Client: Which surface of the target does this binder cover?

Consultant: It lies across several strands and neighbouring loops of a DUF167 domain-containing protein from the Patescibacteria group. The patch mixes aromatic and aliphatic side chains with polar and positively charged ones. The 83-residue minibinder faces it with its second and third helices.

Client: Here is the target sequence: MYVKVRVISGSKKEEVIVEKPNYFKIFVHEKAKQNLANKRILEIIAKQYNVLPKQVRIINGHHSPSKLLSVDV

And here is the starting binder, our current lead: MLSRLERIAERVKEFFERNYPRFEELVRRAGGDPEKYSEIYIILEFFEDILEDVDDVDDEPTAEDQLDEMESAFELAERIARQ

Modelled complex:
């Protein structure tokens, strides 16, 4: 299952906006271009789909604010 | 004469322009399967997001990754359409 995420980094508050099914805009504290931001995105999406973080993978966009993820459900 | 970043950005735009009509074909080939439609369409929108951001990329390794990721995303869409 594929999911698209738009990431806004360096935010003061973490927030998840569901724009439509499988499309998310996510605000995170972590600075852009860091593995920490990606790790947090995986955790947030795993929570959205009630799966483990290891079941969520970034397929494309590792260094981009726009990311394509796969969720193993 | 274009800089390396500008040349990479042009290649991304050329890849998109060359392959966008093929996405429309993949969507038609997936016709009748809502799950395939949804997955291919998500990949197309990801493709469009890369294009929208392409001129904002400020380092050559990241820009080169965008090309590889666009090719990979298109190959994924082709695989979904064939299933």
């Amino acid at each position: 299952m594929y999911v698209k995420v738009r990431v806004i980094s360096g935010s003061k508050k973490e927030e998840v906006i569901v724009e439509k099914p499988n499309y998310f805009k996510i605000f995170v504290h972590e600075k852009a271009k860091q593995n920490l931001a990606n790790k947090r995105i995986l955790e947030i999406i795993a929570k959205q789909y009630n799966v483990l973080p290891k079941q969520v993978r970034i397929i494309n966009g590792h260094h981009s604010p726009s990311k394509l993820l796969s969720v193993d459900v | 004469m274009l800089s390396r970043l500008e040349r990479i950005a042009e290649r991304v735009k050329e890849f998109f322009e060359r392959n966008y009509p093929r996405f429309e074909e993949l969507v038609r080939r997936a016709g009748g399967d809502p799950e395939k439609y949804s997955e291919i369409y998500i990949i197309l929108e990801f493709f469009e997001d890369i294009l929208e951001d392409v001129d904002d990329v400020d380092d050559e390794p990241t820009a080169e990754d965008q090309l590889d990721e666009m090719e990979s995303a298109f190959e994924l869409a082709e695989r979904i359409a064939r299933q």

How certain are the answers?

Consultant: All structures and outcomes here are computed with a structural model, so they are plausible but have not been confirmed by measurement.

Client: What does p.Glu45Phe do in the binder's second helix?

Consultant: It is predicted to impair binding and is not kept. Glu45 rests against target Lys4 and Tyr23, forming a salt bridge to Lys20 and a hydrogen bond to Tyr23. A phenylalanine side chain can form neither link, which may be the reason, but this design has no reliable bound structure to inspect.

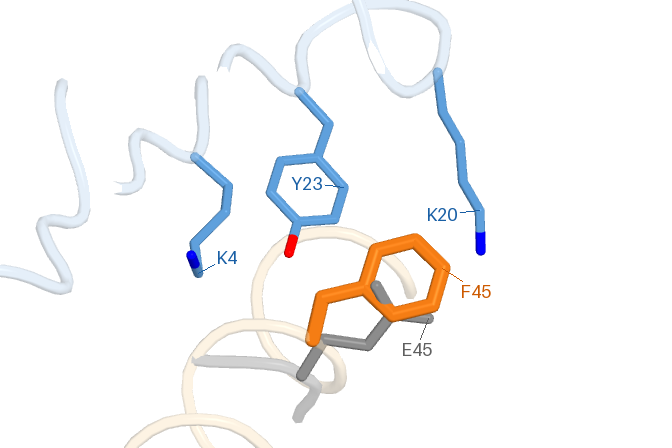
Binder replacement p.Glu45Phe, with the old side chain gray, the new one orange, and target Lys4, Lys20 and Tyr23 blue. Here and below, any dashes link polar atoms that lie close in one sampled model; some don't hold up in repeat predictions, and the text doesn't count them.

Client: And p.Glu45Gln at the same position?

Consultant: Computed binding goes down, so the current lead stands. Glutamine has about the same size without the charge. It still touches target Lys4 and Tyr23, but the salt bridge and hydrogen bond disappear. Losing both with no new polar link in exchange probably accounts for the drop.

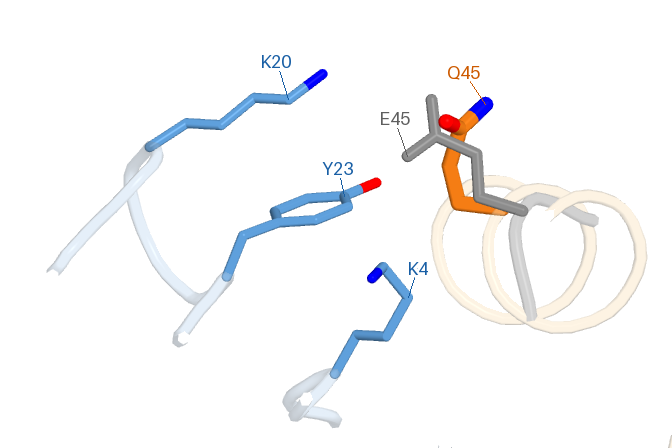
Replacement p.Glu45Gln beside target Lys4, Lys20 and Tyr23.

Client: How does p.Ser72Thr fare in the third helix?

Consultant: It is predicted to be tolerated, with no clear gain, and is not adopted. Threonine adds a methyl group but, like serine here, only grazes target Asn60.

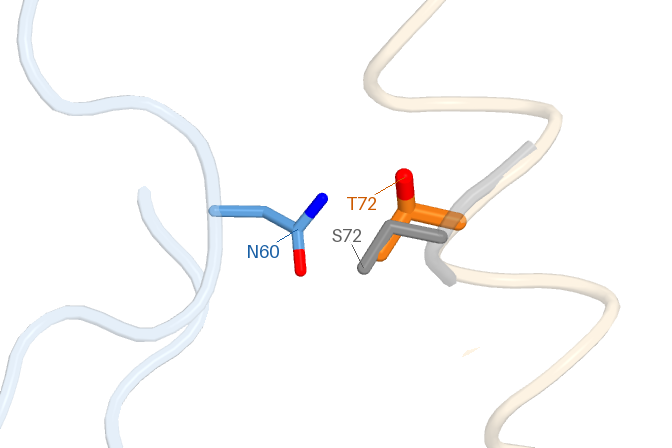
Replacement p.Ser72Thr near target Asn60.

Client: What about p.Asp65Glu, earlier in that helix?

Consultant: The modelled interaction stays about the same, and Asp65 remains. Both acids hydrogen-bond to His63 in a target loop. Glutamate, one carbon longer, also leans against that histidine, without evident benefit.

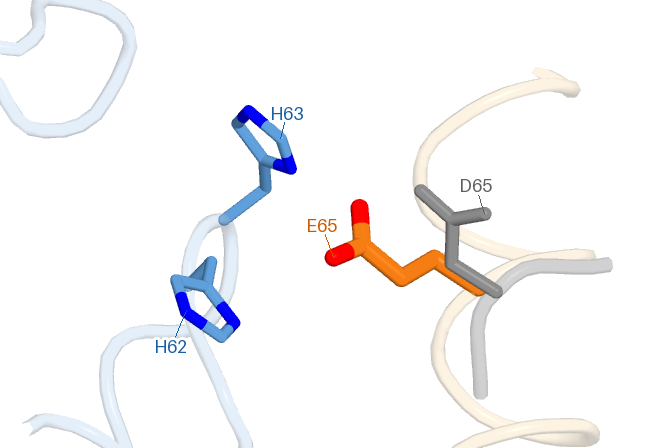
Replacement p.Asp65Glu with target His62 and His63.

Client: What happens with p.Asp49Thr in the second helix?

Consultant: This design is a far poorer predicted binder and is dropped. Asp49 sits against target Lys4 and Ser66 and pairs with the lysine's positive charge. Neutral, branched threonine cannot supply that salt bridge, which suggests the pairing matters. The new complex is too uncertain to assign contacts.

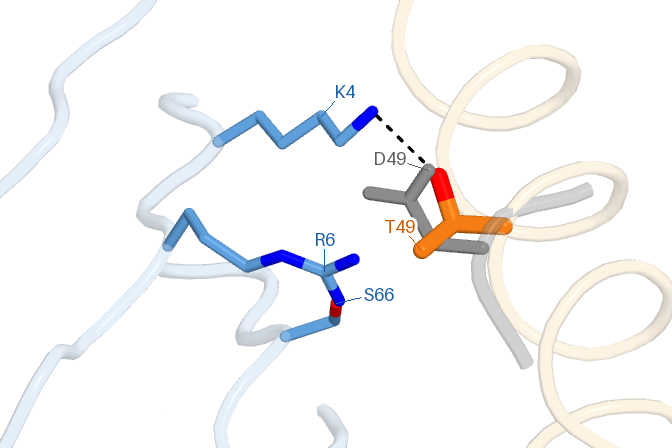
Replacement p.Asp49Thr with target Lys4, Arg6 and Ser66.

Client: Suppose p.Glu45Tyr and p.Phe46Ala come together in that helix?

Consultant: Computed binding falls sharply, and neither is retained. Phe46 covers target Asn60, Ser66, Lys67 and Leu68, a surface alanine is too small to span, while tyrosine removes the charge facing target Lys20. Either change could hurt. Their effects cannot be separated, and the binder's placement is unreliable.

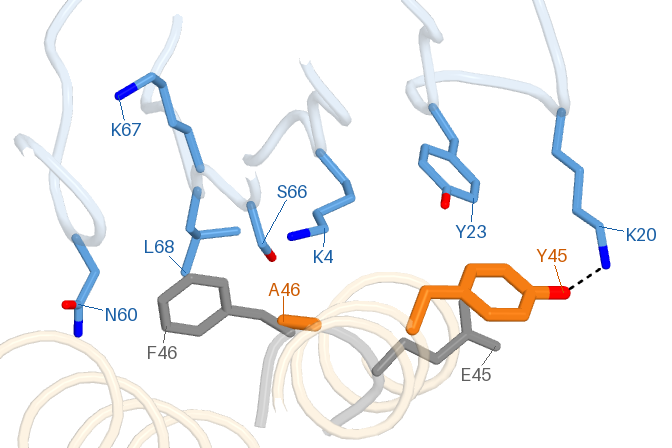
Replacements p.Glu45Tyr and p.Phe46Ala with target Lys4, Lys20, Tyr23, Asn60, Ser66, Lys67 and Leu68.

Client: And p.Tyr37His with p.Ile42Val, also in the second helix?

Consultant: The modelled interaction gets stronger, and this design becomes the current lead. Position 37 has no persistent target contact with either side chain. Ile42 nestles against target Tyr2, Val3, Lys4, Asn22 and Tyr23. The smaller valine keeps all but Asn22, and its backbone hydrogen-bonds to Tyr23. Meanwhile, binder Phe46 reaches target Lys4, and binder Glu45 loses its hydrogen bond to Tyr23. Valine may let the helix settle more snugly, though neither replacement can be credited alone.

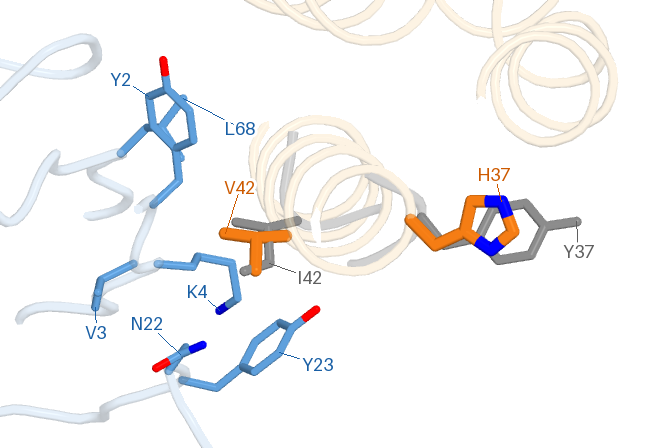
Replacements p.Tyr37His and p.Ile42Val with target Tyr2, Val3, Lys4, Asn22, Tyr23 and Leu68.

Client: What comes of p.Tyr41Glu nearby?

Consultant: Computed binding is essentially unchanged, so Tyr41 stays. Its backbone hydrogen-bonds to target Tyr23, whereas glutamate only brushes that residue. Neither the ring nor that bond appears decisive.

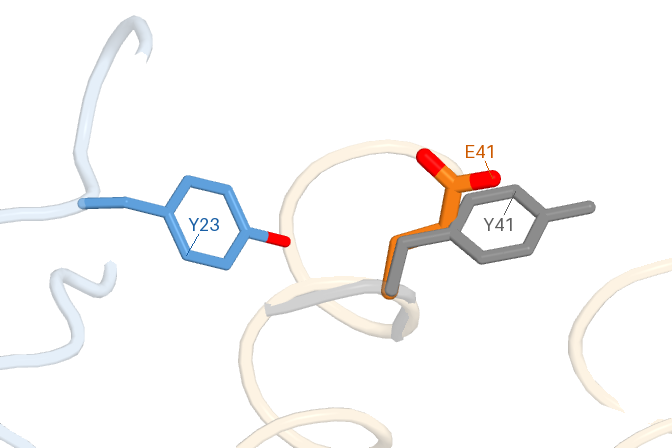
Replacement p.Tyr41Glu beside target Tyr23.

Client: How about p.Glu39Asp in the same helix?

Consultant: It is predicted to improve binding and joins the current lead. Glutamate simply rests on target Tyr2. Aspartate keeps that contact, adds target Met1 and hydrogen-bonds to the Tyr2 backbone. The shorter side chain seems to put its acceptor group where the strand can use it.

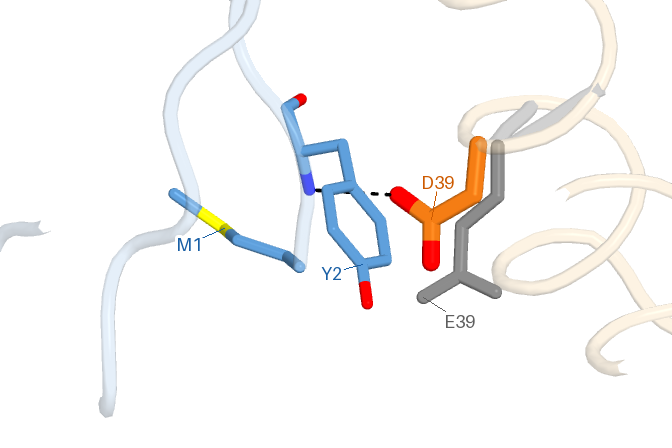
Replacement p.Glu39Asp with target Met1 and Tyr2.

Client: What does p.Ala73Leu do in the third helix?

Consultant: The modelled interaction gets weaker, so alanine stays. Ala73 hardly reaches target Asn60, while leucine presses against it. New contacts appear between binder Ile43, Glu45 and Thr62 and target Tyr2, Tyr23 and His63, respectively. However, binder Asp49 loses its packing and hydrogen bond with target Ser66, and the backbone of binder Glu69 loses its bond to Asn60. The added bulk may shift the binder away from more useful contacts.

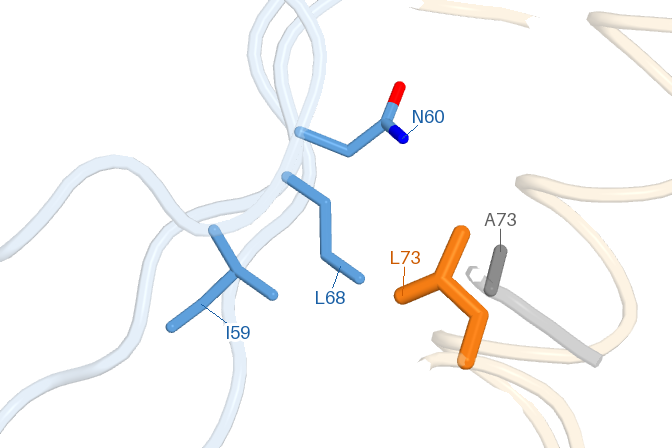
Replacement p.Ala73Leu with target Ile59, Asn60 and Leu68.

Client: And p.Glu69Asp, one turn away?

Consultant: That gives a better predicted binder, which becomes the current lead. Both acids lie against target Asn60 and hydrogen-bond to it and to the Gly61 backbone. Binder Ser72 actually loses a hydrogen bond to Asn60, so the contacts do not explain the gain.

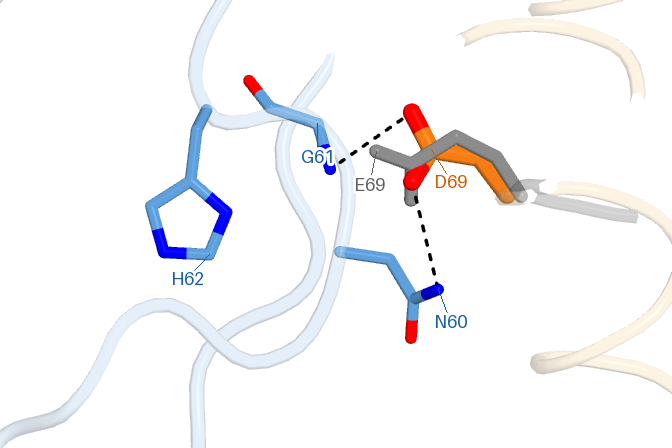
Replacement p.Glu69Asp with target Asn60, Gly61 and His62.

Client: With Asp69 in place, how does p.Asp65Glu behave?

Consultant: Here it is predicted to be damaging and is left out. Glutamate keeps the hydrogen bond to target His63, adding packing and a bond to its backbone, and binder Ile43 gains target Tyr2. Yet binder Phe46 loses touch with target Gly61, and the backbone of binder Asp69 releases target Asn60. Whether those losses cause the decline is unclear.

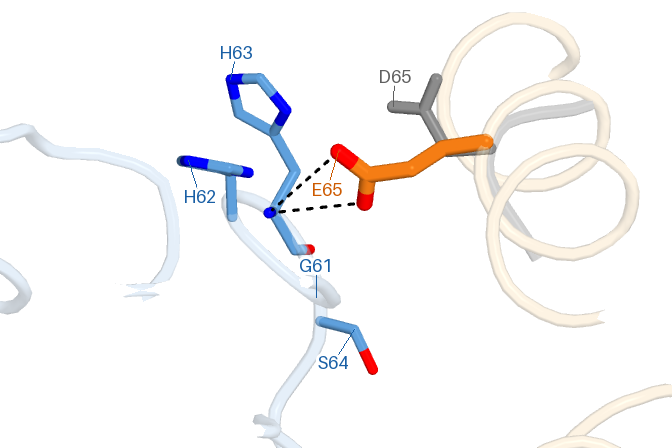
Replacement p.Asp65Glu with target Gly61, His62, His63 and Ser64.

Client: Back in the second helix, what about p.Glu45Ser?

Consultant: Computed binding goes up, and Ser45 enters the current lead. Serine gives up the salt bridge to target Lys20 but still touches Lys4 and Tyr23, and now hydrogen-bonds to Lys4. Negative charge is evidently not required here. A small side chain with a new polar partner may offer what glutamine does not, although those two designs also differ elsewhere.

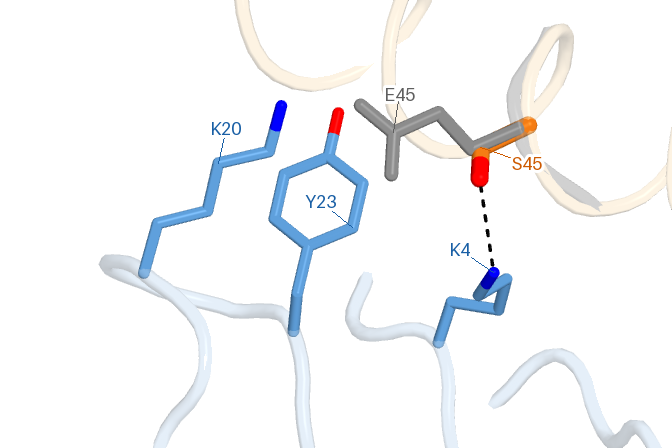
Replacement p.Glu45Ser beside target Lys4, Lys20 and Tyr23.

Client: What follows from p.Asp39Asn?

Consultant: Predicted binding holds roughly steady, and the current lead keeps aspartate. Asparagine preserves the packing on target Tyr2 and the bond to its backbone but loses Met1, while binder Ser72 regains its bond to target Asn60. This suggests that length and hydrogen bonding matter more than charge at position 39.

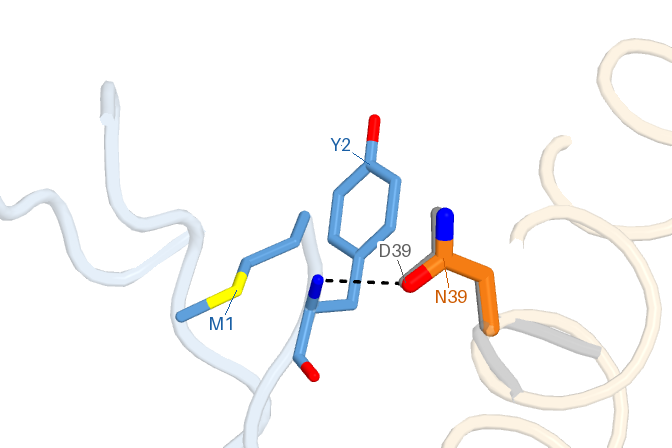
Replacement p.Asp39Asn with target Met1 and Tyr2.

Client: How does p.Ala77Met fare in the third helix?

Consultant: It makes a poorer predicted binder and is set aside. Neither residue consistently touches the target. Binder Ile43 gains contact with target Tyr2, and binder Ser72 bonds to target Asn60, so the interface offers no obvious cause.

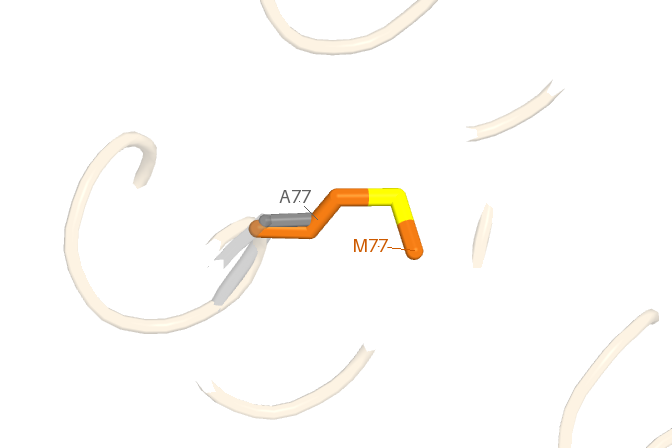
Replacement p.Ala77Met, with no target residue near enough to be drawn.

Client: What does p.Asp65Glu do now that Ser45 is present?

Consultant: Computed binding goes down, and Asp65 stays. Glutamate retains the hydrogen bond to target His63, rests against it and adds bonds to the backbones of His62 and His63. These contacts leave the decline unexplained, and show that extra bonds need not mean a stronger modelled interaction.

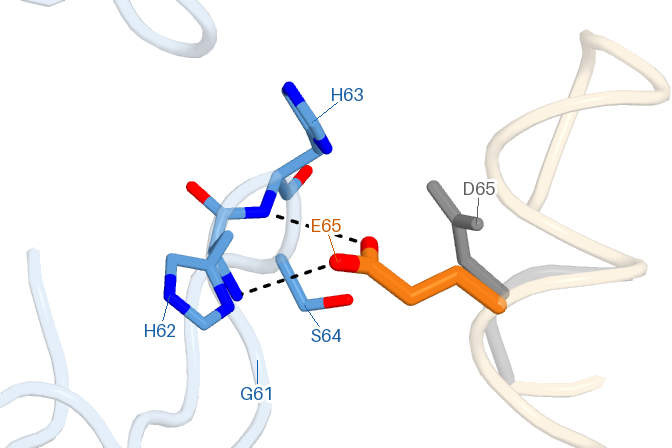
Replacement p.Asp65Glu beside target Gly61, His62, His63 and Ser64.

Client: And p.Val42Lys in the second helix?

Consultant: The modelled interaction gets much weaker, so valine is retained. Lysine still touches target Tyr2, Val3 and Tyr23, reaches Asn22 and bonds to the Tyr2 backbone, but loses valine's Lys4 contact and backbone bond to Tyr23. Binder Asp39 loses target Met1 and its own bond to Tyr2, and binder Phe46 loses target Lys4, although binder Ser72 bonds to target Asn60. A long, positive side chain probably fits badly in this close-packed spot beside a target lysine.

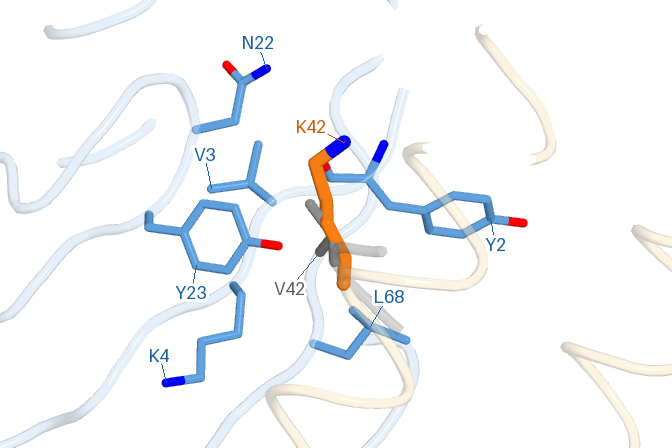
Replacement p.Val42Lys with target Tyr2, Val3, Lys4, Asn22, Tyr23 and Leu68.

Client: Which design is best overall?

Consultant: The one carrying p.Tyr37His, p.Glu39Asp, p.Ile42Val, p.Glu45Ser and p.Glu69Asp. It is a far better predicted binder than the start, with a confidently modelled interface.

Its sequence is: MLSRLERIAERVKEFFERNYPRFEELVRRAGGDPEKHSDIYVILSFFEDILEDVDDVDDEPTAEDQLDDMESAFELAERIARQ

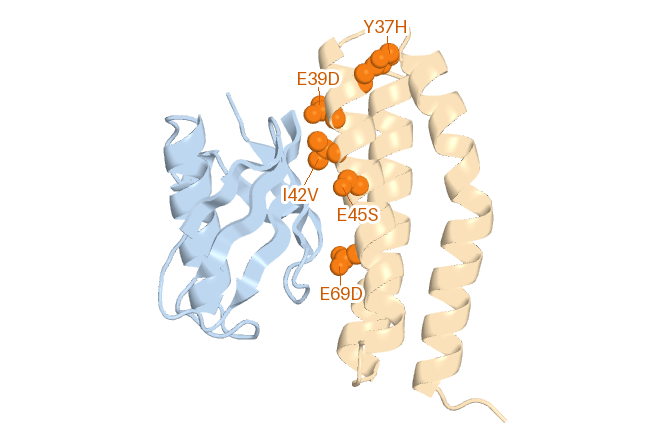
The final complex, with the target pale blue, the binder pale orange and side chains that differ from the start as orange spheres.

Client: So what does this target want from a binder?

Consultant: The predictions favor a hydrophobic centre on the target's strands. Compact Val42 fits against target Tyr2, Val3, Lys4 and Tyr23, while aromatic Phe46 spans the patch around Asn60 and Leu68. Binder Ile43 adds packing on Leu68, and binder Leu76 and Ile80 on Tyr2, though these three are untested.

Around that centre, they favor short polar side chains: aspartate at 49 for target Lys4, aspartate or asparagine at 39 for the Tyr2 backbone, serine at 45 for Lys4, and aspartates at 65 and 69 for His63, Asn60 and Gly61. Binder Asp53 and Asp59, also untested, form salt bridges with target Arg6 and Lys33.

They disfavor lysine at 42, threonine at 49, phenylalanine or glutamine at 45, tyrosine at 45 combined with alanine at 46, and added bulk at 73 or 77. At 39, 65 and 69, the longer glutamate is predicted to do no better than aspartate, and usually worse.